The site on this target, an Fe-S metabolism associated domain-containing protein from Chitinophaga, poses a mixed chemical problem. Its helices and strands place tyrosines and aliphatic side chains among histidines, glutamines and charged groups, so a binder has to cover nonpolar surface while leaving polar atoms with partners. The binder here is a nanobody, numbered sequentially along its chain rather than by an antibody scheme. All structures and binding effects below are computed, and none has been measured.

Target sequence: MSINEVQDKLIEDVMHLEDEESRQQYIDNIAKSLPLMEDKYKHEHYQVQGWISDIWVRAVYIKEKVWFTAASSDKATNGLLAMFSRVLSGNHPKDIADADIYFMNEISGLFQPFLTLQWPLILRKMKSQAVAYQIQLLQAL

Starting nanobody: QVQLVESGGGLVQAGGSLRLSCAASGFTVSFSDMAWYRQAPGKEREWVAAIDALDDEPKYADSVKGRFTISRDNAKNTVYLQMNSLKPEDTAVYYCYVERLGEYWGQGTQVTVSA

A model of the two together, with the target as the first chain:
């Protein structure tokens, strides 16, 4: 599925849930799919700067695609990280770098206000790592 | 084709200094995020220092801040770890690391700090 198709799917899934408890359970279930980050990578290099708590995002490049692992100290943030990982992981570096991320505009009301102000920091970190891979690919030509 | 070769490890007394080198081939260190990790016997590998391609601001683990300095020499395509005021707790195998279209580790260099 494309980045946009995954975003549209997330919006549709959340908007078709009947109540806030079902929506929270959906987010909690997505959070369980977040790949565990090994402790050795939980350091300043992978940290999302400016976030109110400790969160880490690490990209790897496997078979021409970028995959994200992430970690945080709290459950709500894990859910947010897992959604961004689901949307962006498994795509070419250029597609991630160029992506228009709109799903948060439709579902941000499910999160506390400080998360709705800070989520662009996660996106910036993920995109910057994808841009770095795109530069490396151009240098390898 | 990417290769990392560490050197400069050895035995040193506490309070002493060592400089580790990581010679890189198959890519240019100036455009890569480079790091040092270390692994003490019976422990998990842990991060020590990093220097980013886009932000040339070195970053350090709390346990080494003020004592270790990471740097690069683009002309030699080499990354260094200057280790000062060494402690027995710094005893480990030190690994050079790069993420560049894949993950690459050097074979490591032993640092032993005697009391």
């Amino acid at each position: 599925m494309s980045i946009n198709e995954v975003q549209d799917k997330l919006i549709e899934d959340v908007m078709h849930l009947e109540d806030e408890e079902s929506r929270q359970q959906y987010i909690d279930n997505i959070a369980k799919s977040l790949p565990l980050m090994e402790d050795k990578y939980k350091h300043e290099h992978y940290q999302v700067q400016g976030w109110i708590s400790d969160i880490w995002v690490r990209a790897v490049y496997i078979k021409e695609k970028v995959w994200f692992t992430a970690a945080s100290s709290d459950k709500a943030t894990n859910g947010l990280l897992a959604m961004f990982s689901r949307v962006l992981s498994g795509n070419h570096p250029k597609d991630i770098a160029d992506a228009d991320i709109y799903f948060m505009n439709e579902i941000s009301g499910l999160f506390q206000p400080f998360l709705t102000l800070q989520w662009p920091l996660i996106l910036r970190k993920m995109k910057s790592q994808a841009v770095a891979y795109q530069i490396q690919l151009l240098q390898a030509l | 084709q990417v290769q990392l070769v560490e050197s400069g490890g050895g035995l040193v007394q506490a309070g002493g200094s060592l400089r580790l080198s990581c010679a890189a081939s198959g890519f240019t260190v100036s455009f890569s995020d480079m790091a040092w990790y270390r692994q003490a016997p019976g422990k998990e590998r842990e991060w020590v220092a990093a220097i980013d391609a886009l932000d040339d601001e070195p970053k350090y683990a709390d346990s080494v801040k003020g004592r270790f300095t990471i740097s690069r020499d683009n002309a030699k395509n080499t990354v260094y770890l200057q280790m000062n005021s060494l402690k027995p707790e710094d005893t480990a195998v030190y690994y050079c690391y790069v993420e560049r279209l894949g993950e690459y580790w050097g074979q490591g260099t032993q640092v032993t700090v005697s009391a």

At the start, the nanobody's framework and CDR1 and CDR2 loops meet the target stretch from K40 to H45, while CDR3 reaches target Y41, R58, Y61 and the helix bearing Y133, Q136 and L137. Each step makes one substitution in the baseline, the best design so far, and is compared with it.

Changing E to Y at position 99, in CDR3, reduces predicted binding. The glutamate hydrogen-bonds to target Y133 and lies against it, whereas the tyrosine variant cannot be placed reliably on the target. A bulky neutral ring may be a poor replacement for a carboxylate here, and E99 stays.

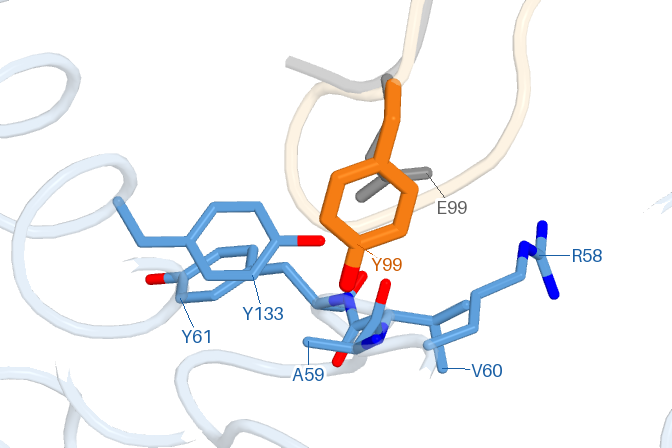
E to Y at position 99, overlaid on the baseline pose near target R58, Y61 and Y133, with the old side chain gray, the new one orange and target residues blue. Here and below, any dashes link polar atoms that lie close in one sampled model; the description keeps to bonds found in a majority of the models.

Next door, R to K at position 100 gives a much poorer predicted binder. The arginine rests on target Q136, but with lysine no dependable binding geometry emerges. Both are positive, so charge alone is evidently not enough; arginine's broad, flat end may be what suits the glutamine.

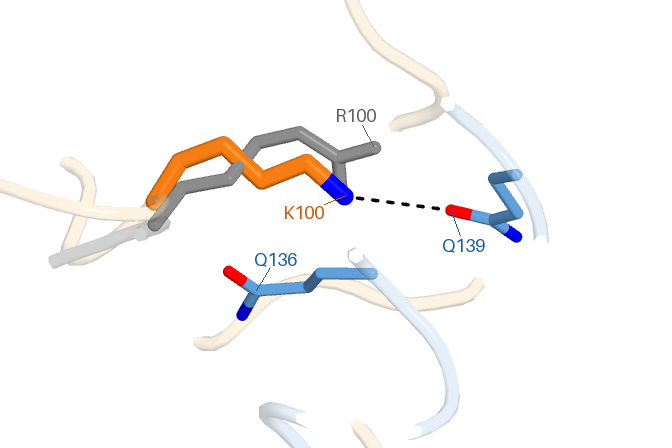
R to K at position 100, with target Q136 and Q139.

With V to I at position 29, in CDR1, predicted binding is improved. Neither residue keeps a steady hold on the target, so the contacts do not explain the gain, though the extra carbon might help settle the loop. I29 enters the baseline.

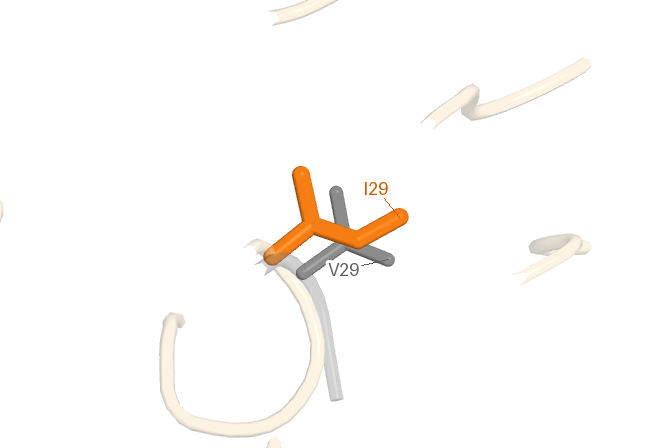
V to I at position 29, with no target residue near enough to draw.

Substituting Y to N at position 97, at the base of CDR3, is expected to hurt badly. The tyrosine hydrogen-bonds to R58 on a target strand, and the asparagine variant has no trustworthy pose. This step removes both a hydroxyl and a large nonpolar body, so it cannot tell us which matters. The tyrosine is retained.

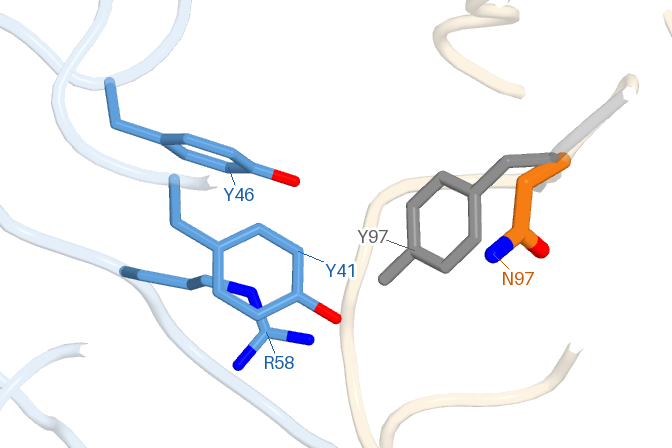
N in place of Y at position 97, superimposed on the baseline pose beside target Y41, Y46 and R58.

The step from R to Y at position 100 yields a better predicted binder. Tyrosine lies against target Q136 as arginine did, consistent with a preference for a broad, flat group that need not be charged. The surroundings shift too: binder S32 gains a hydrogen bond to target Q136, and binder E99 trades its hydrogen bond and packing with target Y133 for the same contacts with target Y46. These shifts may share in the gain, and Y100 is carried forward.

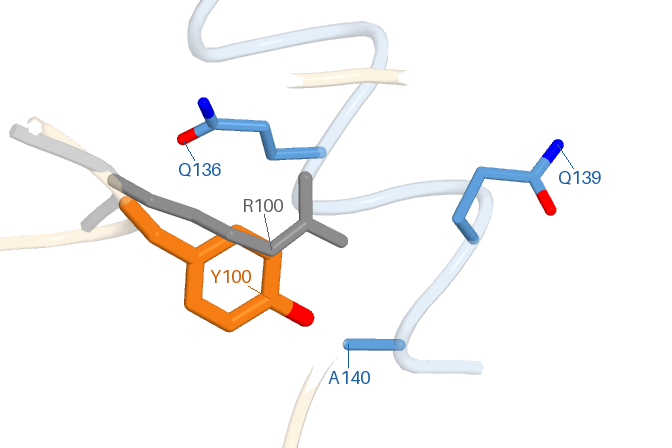
R to Y at position 100, alongside target Q136, Q139 and A140.

Predicted binding is sharply reduced by L to F at position 101. This CDR3 leucine nestles among target Y61, Q136 and L137, and its backbone hydrogen-bonds to that glutamine. With phenylalanine the modelled complex is uncertain, perhaps because a larger, rigid ring does not fit the same space. The baseline keeps leucine.

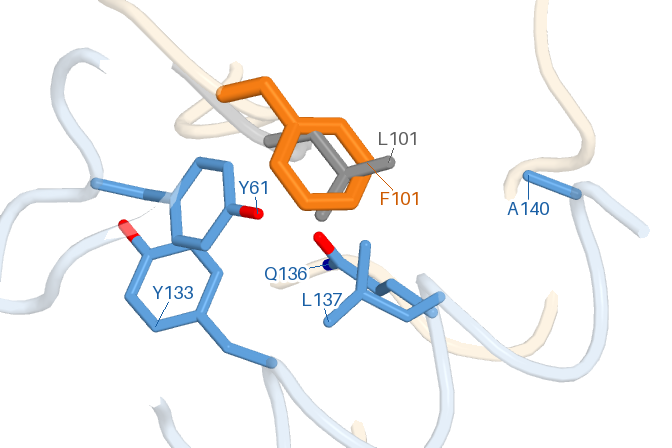
L to F at position 101, among target Y61, Y133, Q136, L137 and A140.

In CDR1, D to S at position 33 is expected to help. Aspartate both hydrogen-bonds to target H45 and packs against it; serine keeps just the hydrogen bond. Binder D52 meanwhile switches from hydrogen bonding to packing with that histidine, and binder L54 comes to rest on target A132. A small neutral partner apparently suffices for the histidine and may let CDR2 settle closer. S33 joins the baseline.

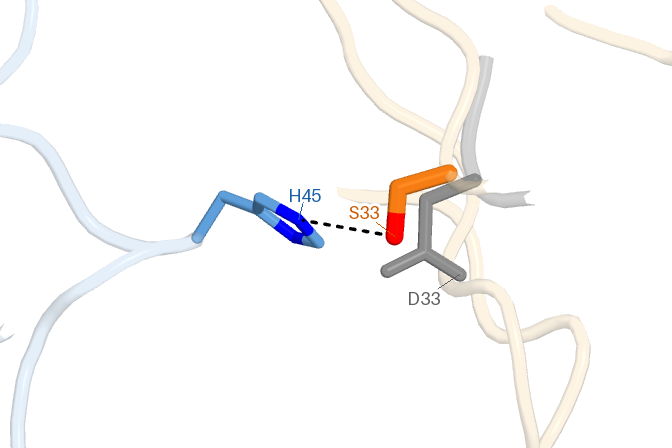
D to S at position 33, next to target H45.

Making the substitution Y to E at position 100 greatly reduces predicted binding. The ring's contact with target Q136 gives way to a complex with no reliable arrangement. Glutamate, like lysine, lacks the broad face of arginine or tyrosine, and it also adds negative charge beside binder E99. Y100 remains.

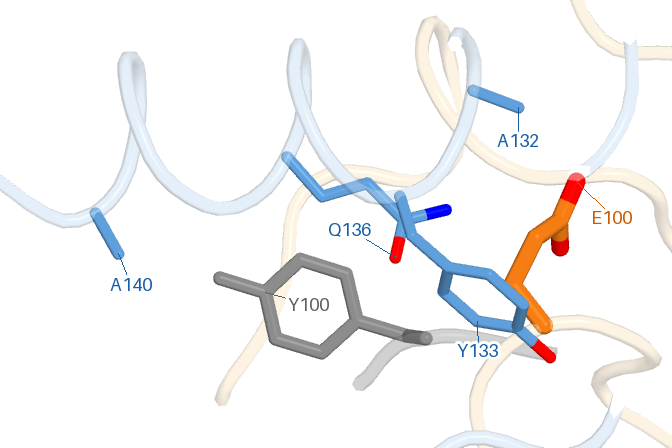
E replacing Y at position 100, laid onto the baseline pose near target A132, Y133, Q136 and A140.

G to S at position 102, also in CDR3, makes a far poorer predicted binder. Glycine only grazes target Y61 and Y133, serine forms no lasting contact, and binder W105 loses its packing on target K40. Such light contacts hardly explain so large a penalty. Glycine can adopt backbone angles that other residues resist, which this loop may need, and it is kept.

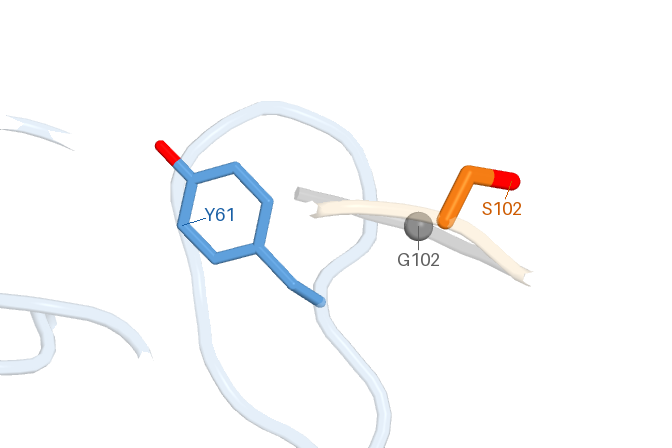
G to S at position 102, near target Y61.

Exchanging E to M at position 99 is expected to hurt severely. In the current baseline, the glutamate hydrogen-bonds to target Y46 and forms a salt bridge with target R58. Methionine preserves the packing on target Y46 and a backbone hydrogen bond to target Q136, but loses both polar side-chain interactions. Together with the tyrosine result, this points to the carboxylate as the valuable feature, and E99 stays.

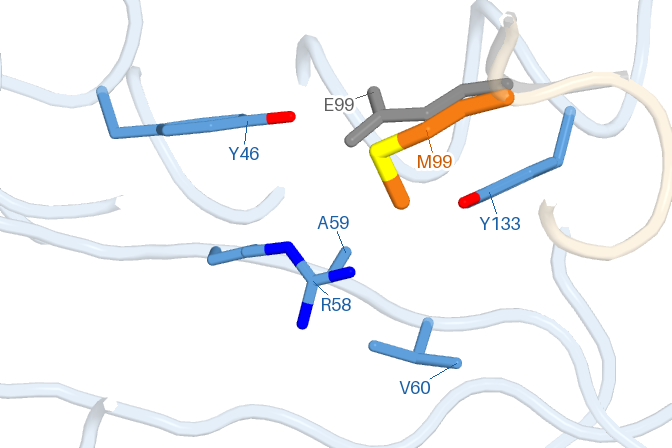
E to M at position 99, with target Y46, R58, A59, V60 and Y133.

After Y to F at position 97, predicted binding is essentially unchanged. The hydrogen bond to target R58 disappears, and the ring merely brushes target Y41, Y46 and R58. The hydroxyl therefore seems dispensable, suggesting that the asparagine variant suffers from lost nonpolar bulk. With no clear gain, the baseline stands.

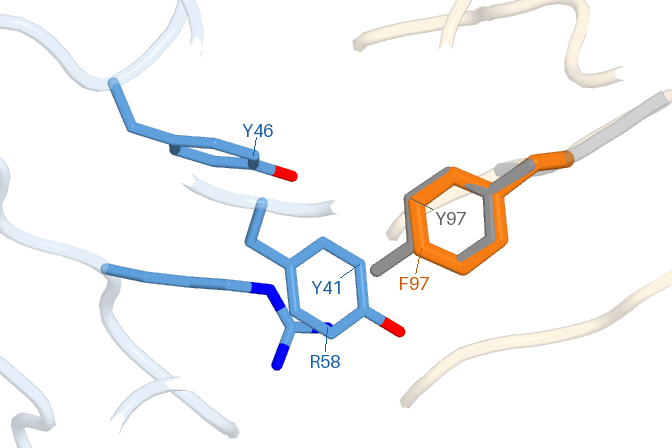
Y to F at position 97, beside target Y41, Y46 and R58.

Predicted binding is reduced when CDR1 takes S to P at position 32. Serine hydrogen-bonds to target Q136, which proline only skims. The backbone hydrogen bond from binder F31 to that glutamine also goes, as does the packing of binder L54 on target A132. Proline has no hydroxyl and restricts the backbone, so it probably disturbs its neighbours as well. Serine is retained.

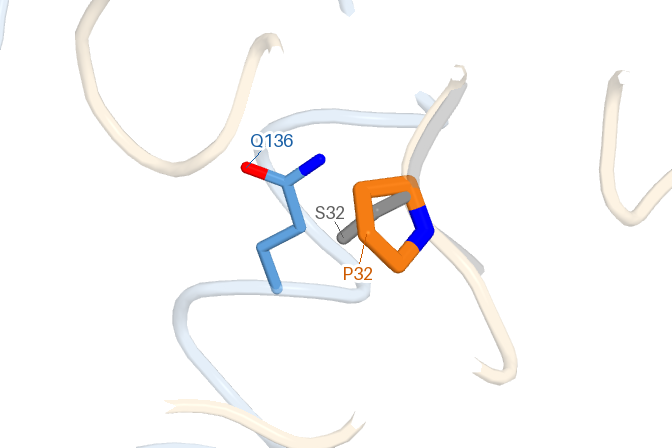
S to P at position 32, with target Q136.

In CDR2, D to S at position 52 is about neutral for predicted binding. Aspartate packs against target H45, serine scarcely reaches it, and binder L54 again leaves target A132. Neither contact appears essential, and the substitution is not adopted.

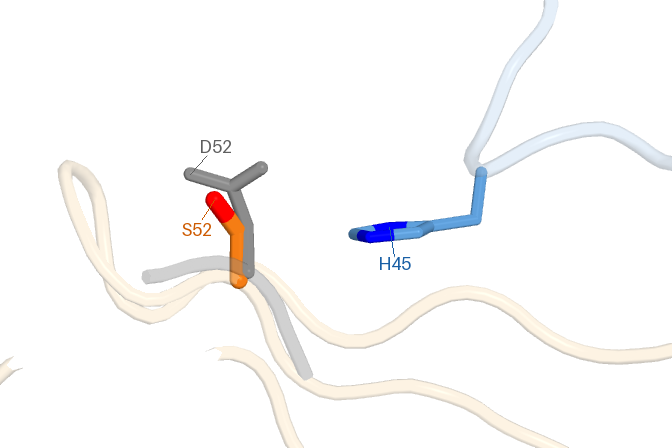
D to S at position 52, near target H45.

Y to M at position 97 improves predicted binding. Methionine gives up the hydrogen bond to target R58 and touches target Y41 and Y46 only lightly, while binder D52 and W105 lose their packing on target H45 and K40, respectively. The contacts do not account for the gain. One reading that fits asparagine, phenylalanine and methionine alike is that this position needs nonpolar bulk, and a flexible chain fits more easily than a ring. M97 becomes part of the baseline.

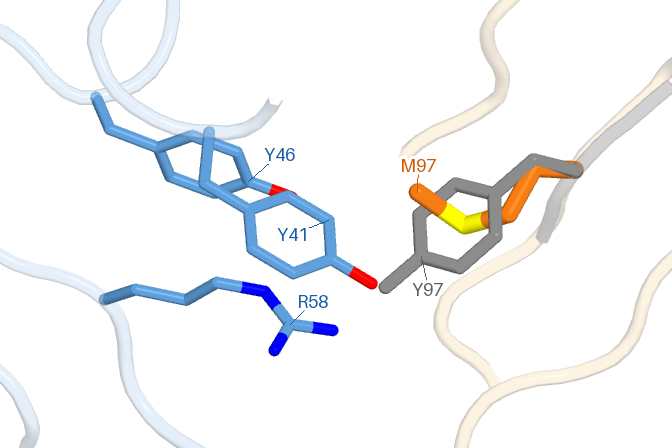
Y to M at position 97, with target Y41, Y46 and R58.

Repeated on this baseline, L to F at position 101 again gives a much poorer predicted binder. This time there is a pose to inspect: the ring touches target Y61, Q136 and L137, as leucine does, and also Y133, but the backbone hydrogen bond to target Q136 is gone. Binder S33 loses its hydrogen bond to target H45, binder Y37 shifts its packing from target K40 and Y41 to H43, and binder E103 picks up packing on target Y41. The ring seems to push the interface out of register, so leucine stays.

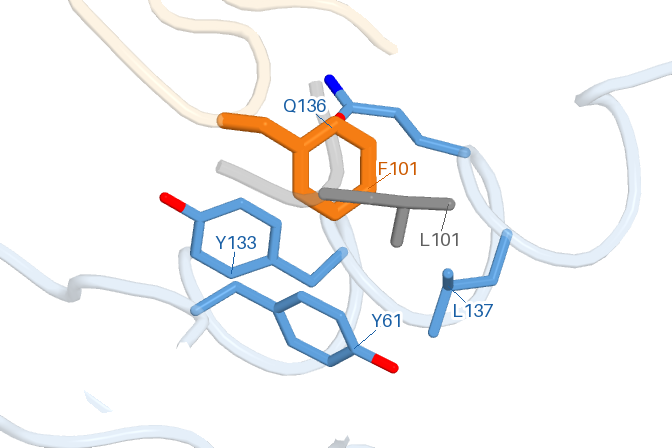
L to F at position 101, surrounded by target Y61, Y133, Q136 and L137.

The best design overall combines V to I at position 29, D to S at position 33, Y to M at position 97 and R to Y at position 100. It is a far better predicted binder than the starting nanobody, and its interface is modelled with confidence.

Final nanobody: QVQLVESGGGLVQAGGSLRLSCAASGFTISFSSMAWYRQAPGKEREWVAAIDALDDEPKYADSVKGRFTISRDNAKNTVYLQMNSLKPEDTAVYYCMVEYLGEYWGQGTQVTVSA

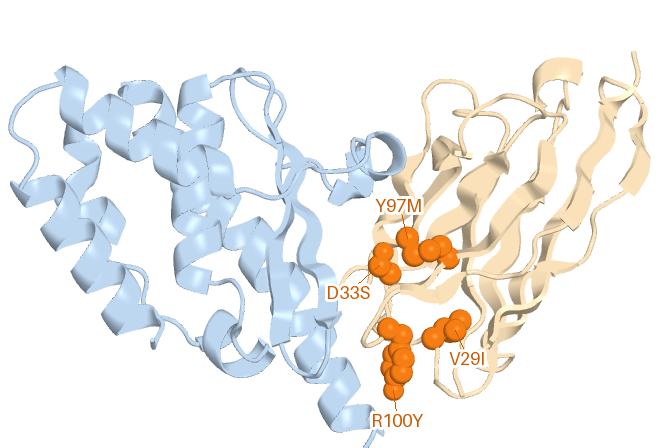
The whole final complex, with the target pale blue, the binder pale orange and side chains that differ from the start as orange spheres.

For this target, the predictions favor an interface centred on CDR3: a carboxylate at binder position 99 for target Y46 and R58, a broad, flat side chain at 100 against target Q136, leucine at 101 beside target Y61 and L137, and glycine at 102. Target Q136 also hydrogen-bonds to the backbone of binder F31, E99 and L101, so loop shape is worth preserving. Around this core, they favor serines at binder positions 32 and 33, the latter for target H45, flexible nonpolar bulk at 97, and isoleucine at 29. Binder Y37, W47, K59, K65 and E103 line the target's K40 to E44 stretch, and binder L54 covers target S128, V131 and A132, though none of these is tested by substitution. The predictions argue against giving up the carboxylate at 99, and against lysine or glutamate at 100, phenylalanine at 101, serine at 102, asparagine at 97 and proline at 32.